The surface this binder covers has two parts: an exposed β-strand edge with its flanking loops and, alongside it, a largely hydrophobic helix face. It belongs to a putative bacterial pterin-4-alpha-carbinolamine dehydratase.

Target sequence: MPLLNETEIVEGLKGLSGWEQKGNEIVKAFKLKNFVEAVGFVNKVAILAEKADHHPDILIQYKNVTLTLSTHSAGGLTEKDFGLAKEIDGLS

Starting design, an 88-residue minibinder: MIIKRVIKGNLEVDIEKKDGKYYLKFYFIDDKDKNKKYFLSTIEIGKNEVLIRYAEEGVFSKLSDEELLVFTEFAKEQLLKYWDEINR

Co-folded model of the target and the binder:
């Protein structure tokens, strides 16, 4: 997968909801009702990631979930990152 | 310092406790060579915090759809167990 340039990243972010670029990553925070709901959400994200063969870093801080996407093998952001982010937005 | 190792089919989790946190390291055991295992994921569990990181792309393609489901449920069970140990 080729790296996306800045123009492509800006366009990709327009197609997403609440994702923010931080360096070579895109990041989104989700606030769930409680820890059990946060784990349930994470489980749904994991299933999507498995099907895409691409996984975010997942940080759970009680009821808050932060997802971070990047393509480490490419050294930055690729279509895989934006594709998975779009699918994750569709879980709501 | 691994304090516990759990095997479920071709899945293994090594549990370490260090500096007040649990580190759960998940592996897939090769069907043909039991000495070969492939890193899948790490779950770090601390006070009110969990960090999950995954292996690189391609590793999960070694698992069938059924094994992926078993892995996801196995990881959730272990996460909840050690979360309760620290945050109970």
């Amino acid at each position: 997968m080729p790296l996306l340039n800045e123009t492509e990243i800006v366009e990709g972010l327009k197609g997403l909801s609440g994702w923010e670029q931080k360096g070579n990553e895109i990041v989104k925070a989700f606030k769930l009702k409680n820890f059990v709901e946060a784990v349930g959400f994470v489980n749904k994200v994991a299933i999507l990631a498995e099907k895409a063969d691409h996984h975010p870093d997942i940080l759970i801080q009680y009821k808050n979930v932060t997802l971070t996407l990047s393509t480490h093998s490419a050294g930055g952001l690729t279509e895989k990152d934006f594709g998975l982010a779009k699918e994750i937005d569709g879980l709501s | 310092m691994i304090i516990k190792r759990v095997i479920k089919g071709n899945l293994e989790v090594d549990i370490e406790k260090k500096d007040g946190k649990y580190y759960l390291k998940f592996y897939f055991i090769d069907d043909k060579d039991k000495n070969k295992k492939y890193f899948l994921s790490t779950i770090e569990i601390g006070k009110n915090e969990v960090l999950i990181r995954y292996a690189e792309e391609g590793v999960f393609s070694k698992l069938s759809d059924e094994e992926l489901l078993v892995f996801t449920e196995f990881a959730k069970e272990q996460l909840l167990k050690y979360w309760d140990e620290i945050n109970r």

The binder's fifth strand pairs with the target's edge through backbone hydrogen bonds to I58, I60 and Y62, while its first helix lies against target F35, V39 and E50. All structures and binding effects here are computed, not measured, and may be mistaken. Each step edits the current lead, the best design so far, and is compared with it.

## Step 1: L68N + L80A

On the binder's helix, L68 rests against target E50 and L80 against target V39. What happens when both leucines go?

Prediction: The variant scores far below the starting design, and the model cannot place it reliably. Lost hydrophobic contact is a likely cause, though neither edit is tested alone.

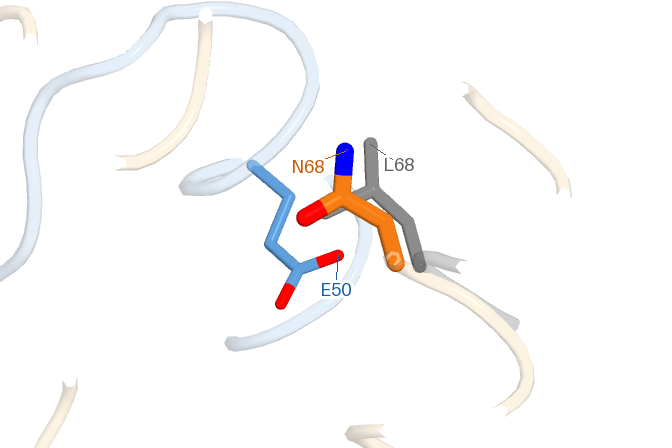
L68N beside target E50, with the old side chain gray, the new one orange and the target blue. In every panel, a dashed line is a polar contact in that particular model; the description keeps to bonds found in a majority of the models.

## Step 2: F71S

Binder F71, also helical, only grazes target E50. Does its ring matter?

Prediction: Predicted affinity is about the same, and the edit is not kept. Serine also grazes E50, and binder E57 loses its hydrogen bond to target H54. The ring seems to contribute little in this design.

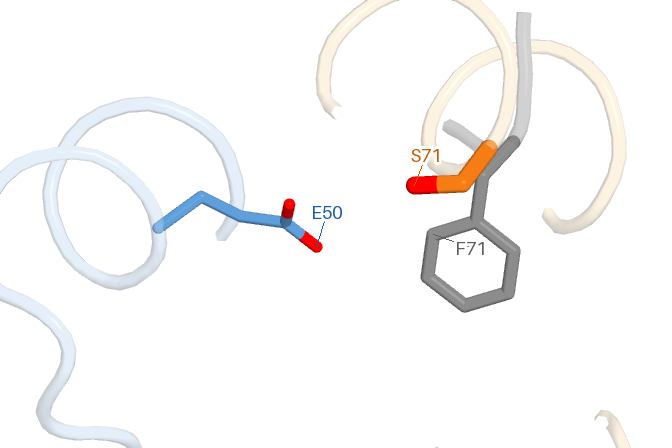
F71S near target E50.

## Step 3: R53Y

On the pairing strand, binder R53 lies against target D57 and forms a salt bridge with it. Can tyrosine stand in?

Prediction: The edit is computed to be unfavorable. Tyrosine hardly reaches D57, and binder L51 loses contact with target L59. A neutral ring probably cannot replace the attraction of opposite charges.

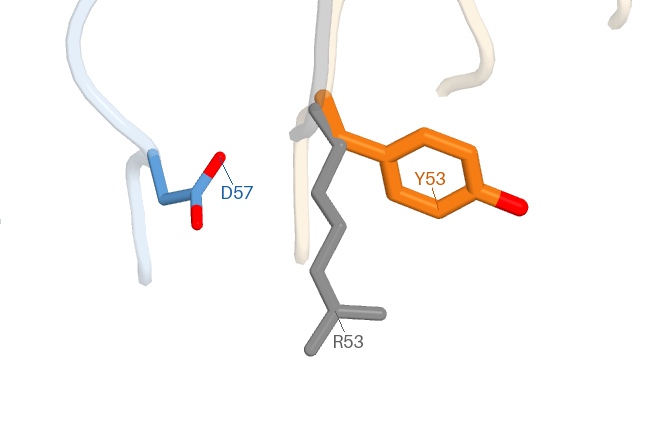
R53Y with target D57.

## Step 4: G58L

Binder G58, in a loop, hydrogen-bonds through its backbone to target D53. What does adding a side chain do?

Prediction: By the model, this design is less likely to bind. Leucine makes no lasting target contact. Glycine may allow a backbone shape that the hydrogen bond needs.

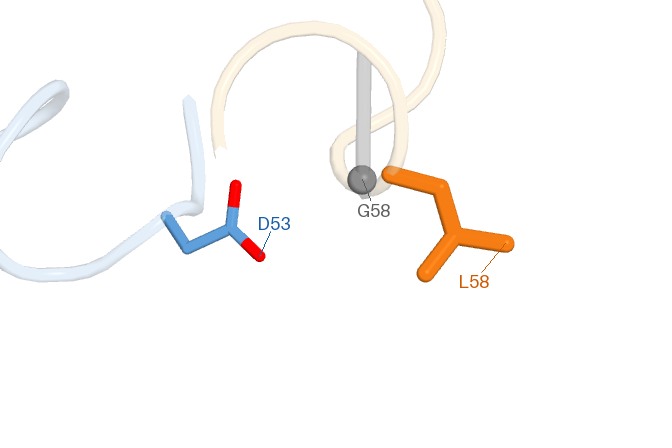
G58L beside target D53.

## Step 5: E49V + L79V

Binder E49, on the strand, contacts target L59, and binder L79, on the helix, contacts target F35. How do two valines fare?

Prediction: Predicted affinity is much lower. V49 only brushes target L59, I60 and Q61, and V79 has no stable partner. Both may be too short, but their effects cannot be separated.

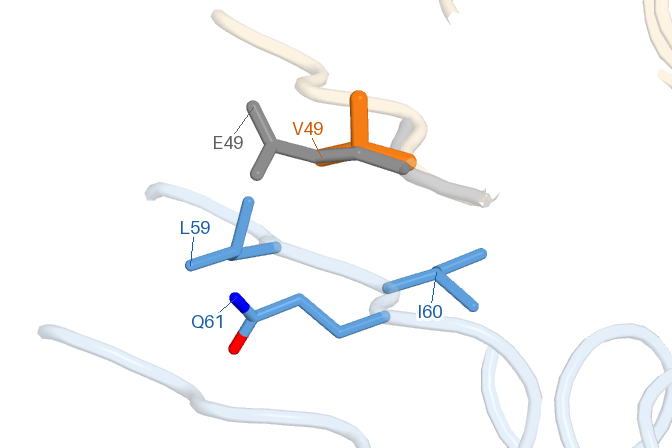
E49V with target L59, I60 and Q61.

## Step 6: F60L

The binder's loop residue F60 sits against target E50 and H55. Will a smaller hydrophobic side chain serve?

Prediction: Leucine scores below the current lead. It keeps H55 but loses E50, suggesting that it cannot span the gap as the ring does.

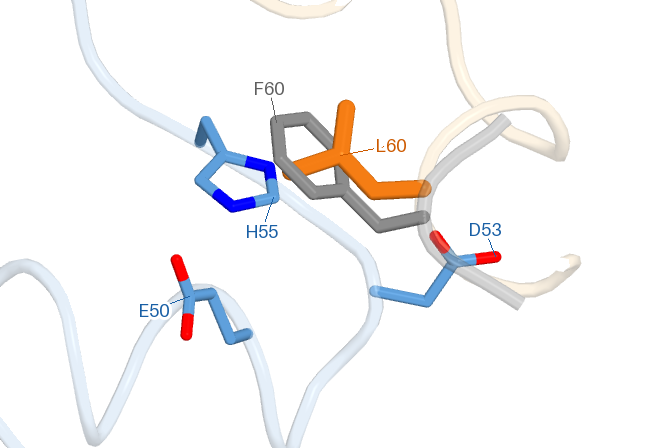
F60L among target E50, D53 and H55.

## Step 7: I52S

Binder I52 both pairs its backbone with target I58 and packs against it. What if this strand position becomes small and polar?

Prediction: The design is far less likely to bind, by the model, which finds no dependable bound arrangement. Isoleucine's hydrophobic bulk probably helps secure the paired strands.

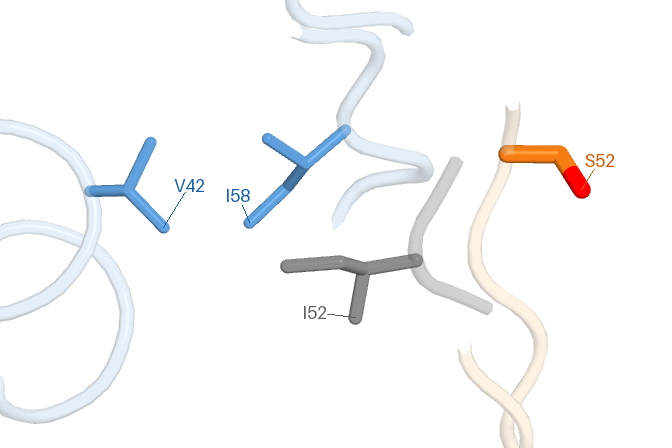
I52S laid onto the earlier design's pose, with target V42 and I58.

## Step 8: T72M

From the binder's helix, T72 just skims target N43. What comes of a longer reach?

Prediction: The score is essentially unchanged, so threonine stays. Methionine meets target A46 and I47, and binder L80 gains target F35, but binder I52 stops packing against target I58. The gains and loss may cancel.

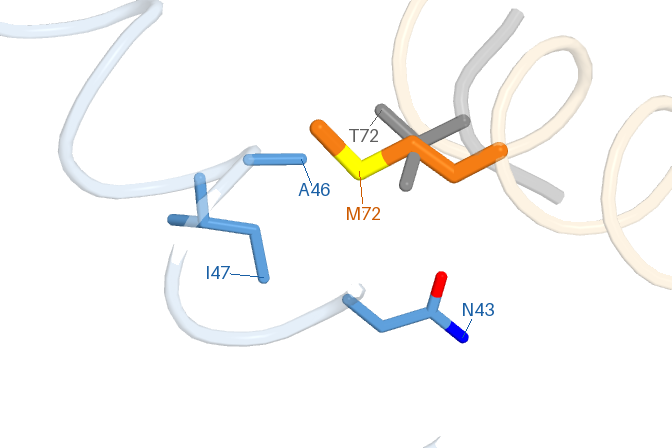
T72M with target N43, A46 and I47.

## Step 9: I52V

Valine resembles binder I52, the partner of target I58, but is one carbon smaller. Does the difference register?

Prediction: Valine is inferior by the score. Both the backbone bond and the packing with I58 persist, so the contacts do not explain the drop. A looser fit is one possibility.

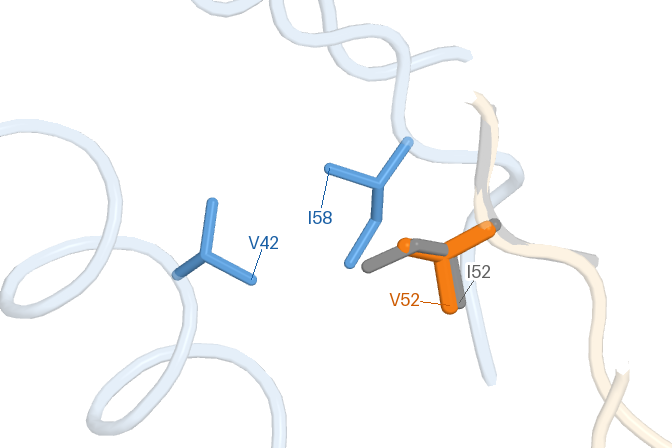
I52V near target V42 and I58.

## Step 10: L80Q

Binder L80 covers target V39. Can polar glutamine take this place on the helix?

Prediction: The edit is computed to be strongly unfavorable, and no reliable complex emerges. Burying an amide against valine probably costs hydrogen bonds to water without replacing them.

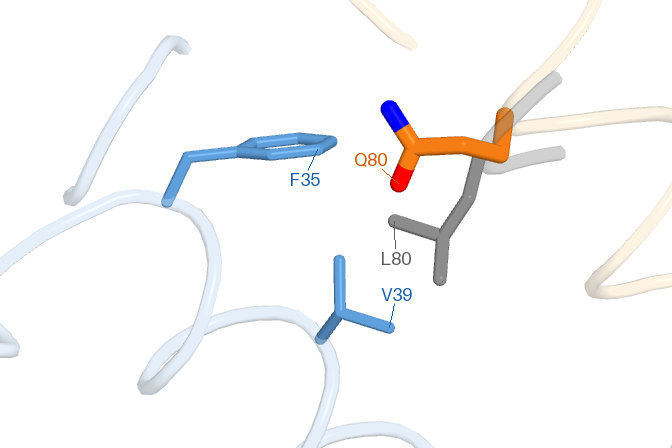
L80Q with target F35 and V39.

## Step 11: L51M

Binder L51 leans on target L59 across the paired strands. What does unbranched methionine change?

Prediction: Predicted affinity is higher, and this becomes the current lead. Methionine touches the same L59, so the contacts offer no clear reason, though its flexibility may ease the fit.

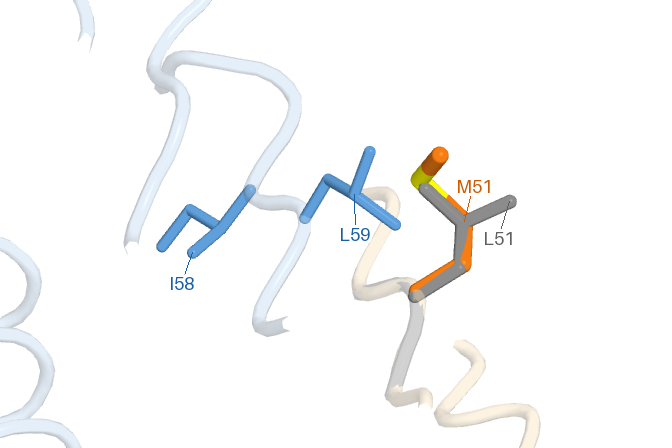
L51M beside target I58 and L59.

## Step 12: G58H + K76F

The binder's loop G58 bonds to target D53, and its helical K76 touches target V39. How does a ring at each position fare?

Prediction: The pair scores below the current lead. F76 spreads over target V39, V42, N43 and A46, and binder E49 gains a hydrogen bond to target Q61, but H58 only grazes D53. Losing glycine may outweigh the gains, consistent with step 4, although the pair cannot establish that.

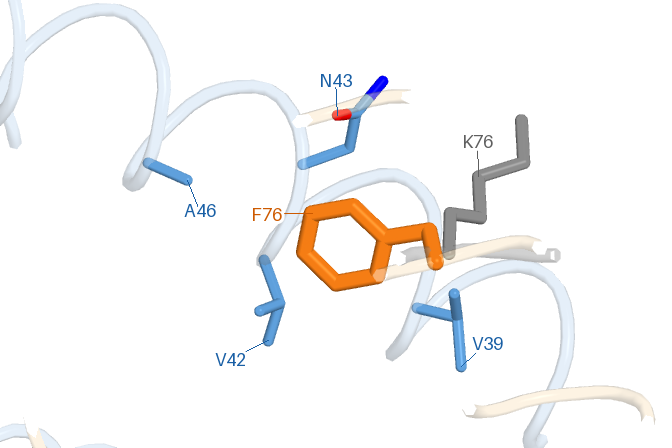
K76F with target V39, V42, N43 and A46.

## Step 13: I52N

Asparagine is near in size to binder I52, but polar. Does it suit the place against target I58?

Prediction: It is far inferior by the score. The backbone bond survives without the packing, while binder E57 gains contact with target D53. All three substitutions here suggest a need for isoleucine's full hydrophobic bulk.

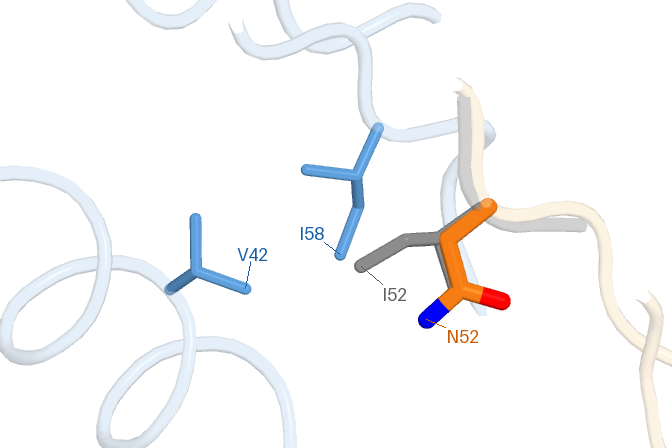
I52N near target V42 and I58.

## Step 14: E73F

Binder E73, on the helix, makes only glancing contact with target N43. What follows from trading its charge for a ring?

Prediction: The edit is computed to be favorable and is carried forward. F73 has no persistent target contact here, but binder K76 now reaches N43. The benefit may be indirect, through helix positioning or the removal of negative charge near an acidic site.

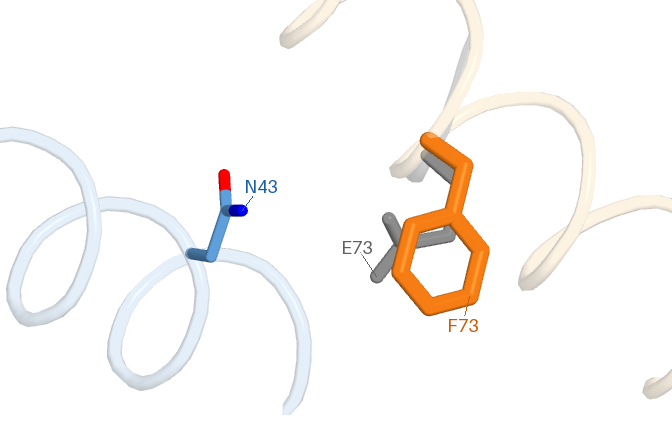
E73F beside target N43.

## Step 15: M51L + L68K

Binder M51 contacts target L59, and binder L68 contacts target E50. What happens when the first reverts to leucine and the second becomes lysine?

Prediction: The pair scores above the current lead and replaces it. L51 only brushes target I58 and L59, K68 lies against E50, and binder E57 gains a salt bridge to target K80. Lysine's charge plausibly suits E50, though no salt bridge appears between them and its effect is not isolated.

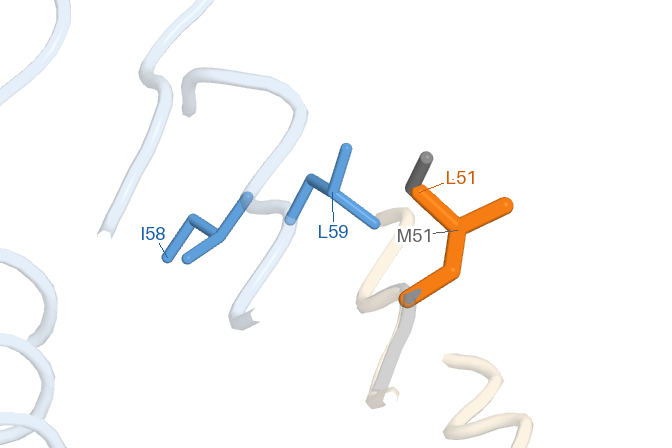
M51L with target I58 and L59.

## Step 16: F60S + K62L

In the binder's loop, F60 touches target E50 and H55, while K62 has no regular target partner. How do serine and leucine compare?

Prediction: By the model, this design is more likely to bind, and both edits are kept. S60 hydrogen-bonds to E50 and touches target D53, while L62 remains unengaged. Binder F71 now packs against E50 and binder T72 against target A46 and I47, though binder Y54 loses target I58. Serine offers a polar bond that leucine could not in step 6, and may let the helix settle closer, but K62L could also contribute.

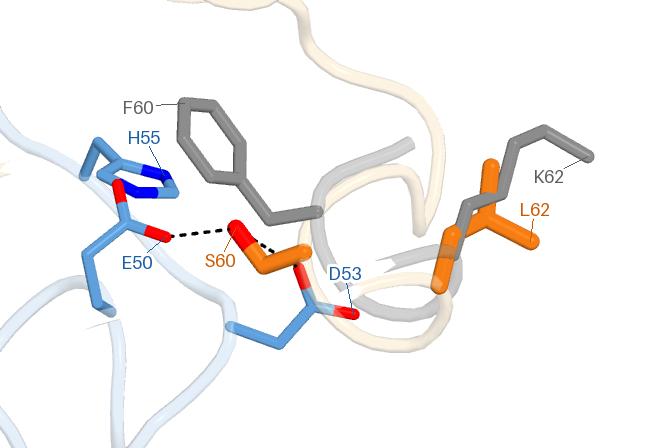
F60S + K62L with target E50, D53 and H55.

## Step 17: K68V + W83L

Along the binder's helix, K68 meets target E50 and W83 meets target F35. What do smaller side chains do?

Prediction: Predicted affinity is far lower. Both contacts remain, yet binder N48 loses its backbone bond to target Y62, and binder T72 loses target A46. Binder F73 also loses target I47, which it touches in the current lead. The interface may shift as a whole, with either edit or both responsible.

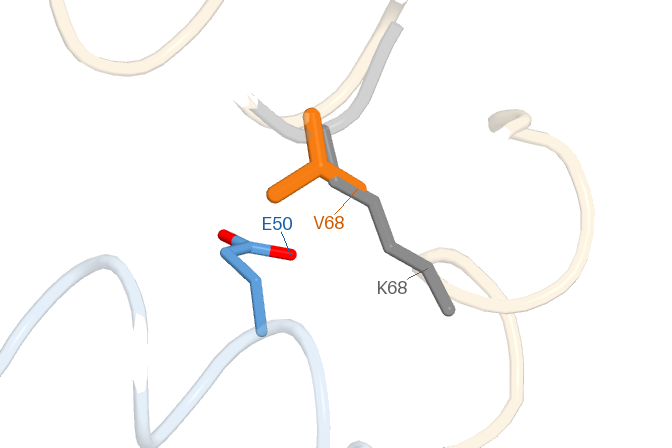
K68V beside target E50.

## Step 18: Y54F

Binder Y54, on the pairing strand, rests on target H55. What does removing its hydroxyl do?

Prediction: The variant scores far below the current lead. Phenylalanine keeps H55 and regains target I58, so the contacts leave this result unexplained.

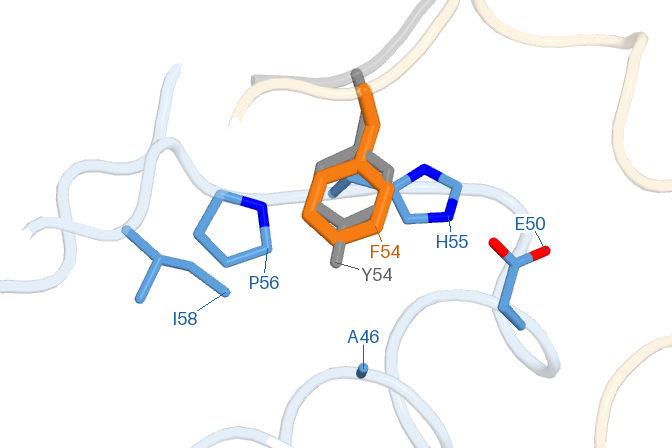
Y54F among target A46, E50, H55, P56 and I58.

## What this target wants

The best design comes from step 16 and scores far above the start. It carries F60S + K62L + L68K + E73F, with position 51 back at leucine, and its interface is confidently predicted.

Final sequence: MIIKRVIKGNLEVDIEKKDGKYYLKFYFIDDKDKNKKYFLSTIEIGKNEVLIRYAEEGVSSLLSDEEKLVFTFFAKEQLLKYWDEINR

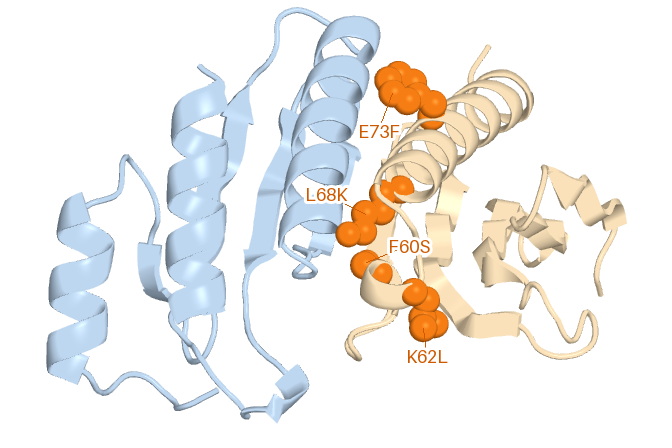
The final complex, with the target pale blue, the binder pale orange and side chains that differ from the start as orange spheres.

The predictions favor a binder strand whose N48, V50 and I52 pair with the backbone of target Y62, I60 and I58. Along it, they prefer isoleucine at 52, positive R53 opposite target D57, and tyrosine at 54 against target H55.

On the binder's helix, they favor hydrophobic L80 over target V39. The best design also keeps L79, sets W83 against target F35, and gathers L69, T72 and F73 around target I47. It meets acidic target E50 with hydrogen-bonding S60, positive K68 and the ring of F71, although the serine and lysine each arrive with a second edit.

The predictions argue against polar side chains at binder 52 or 80, bulk at G58, and the paired shortening of 49 and 79 or of 68 and 83. Added contacts alone do not assure higher predicted affinity when existing ones are given up.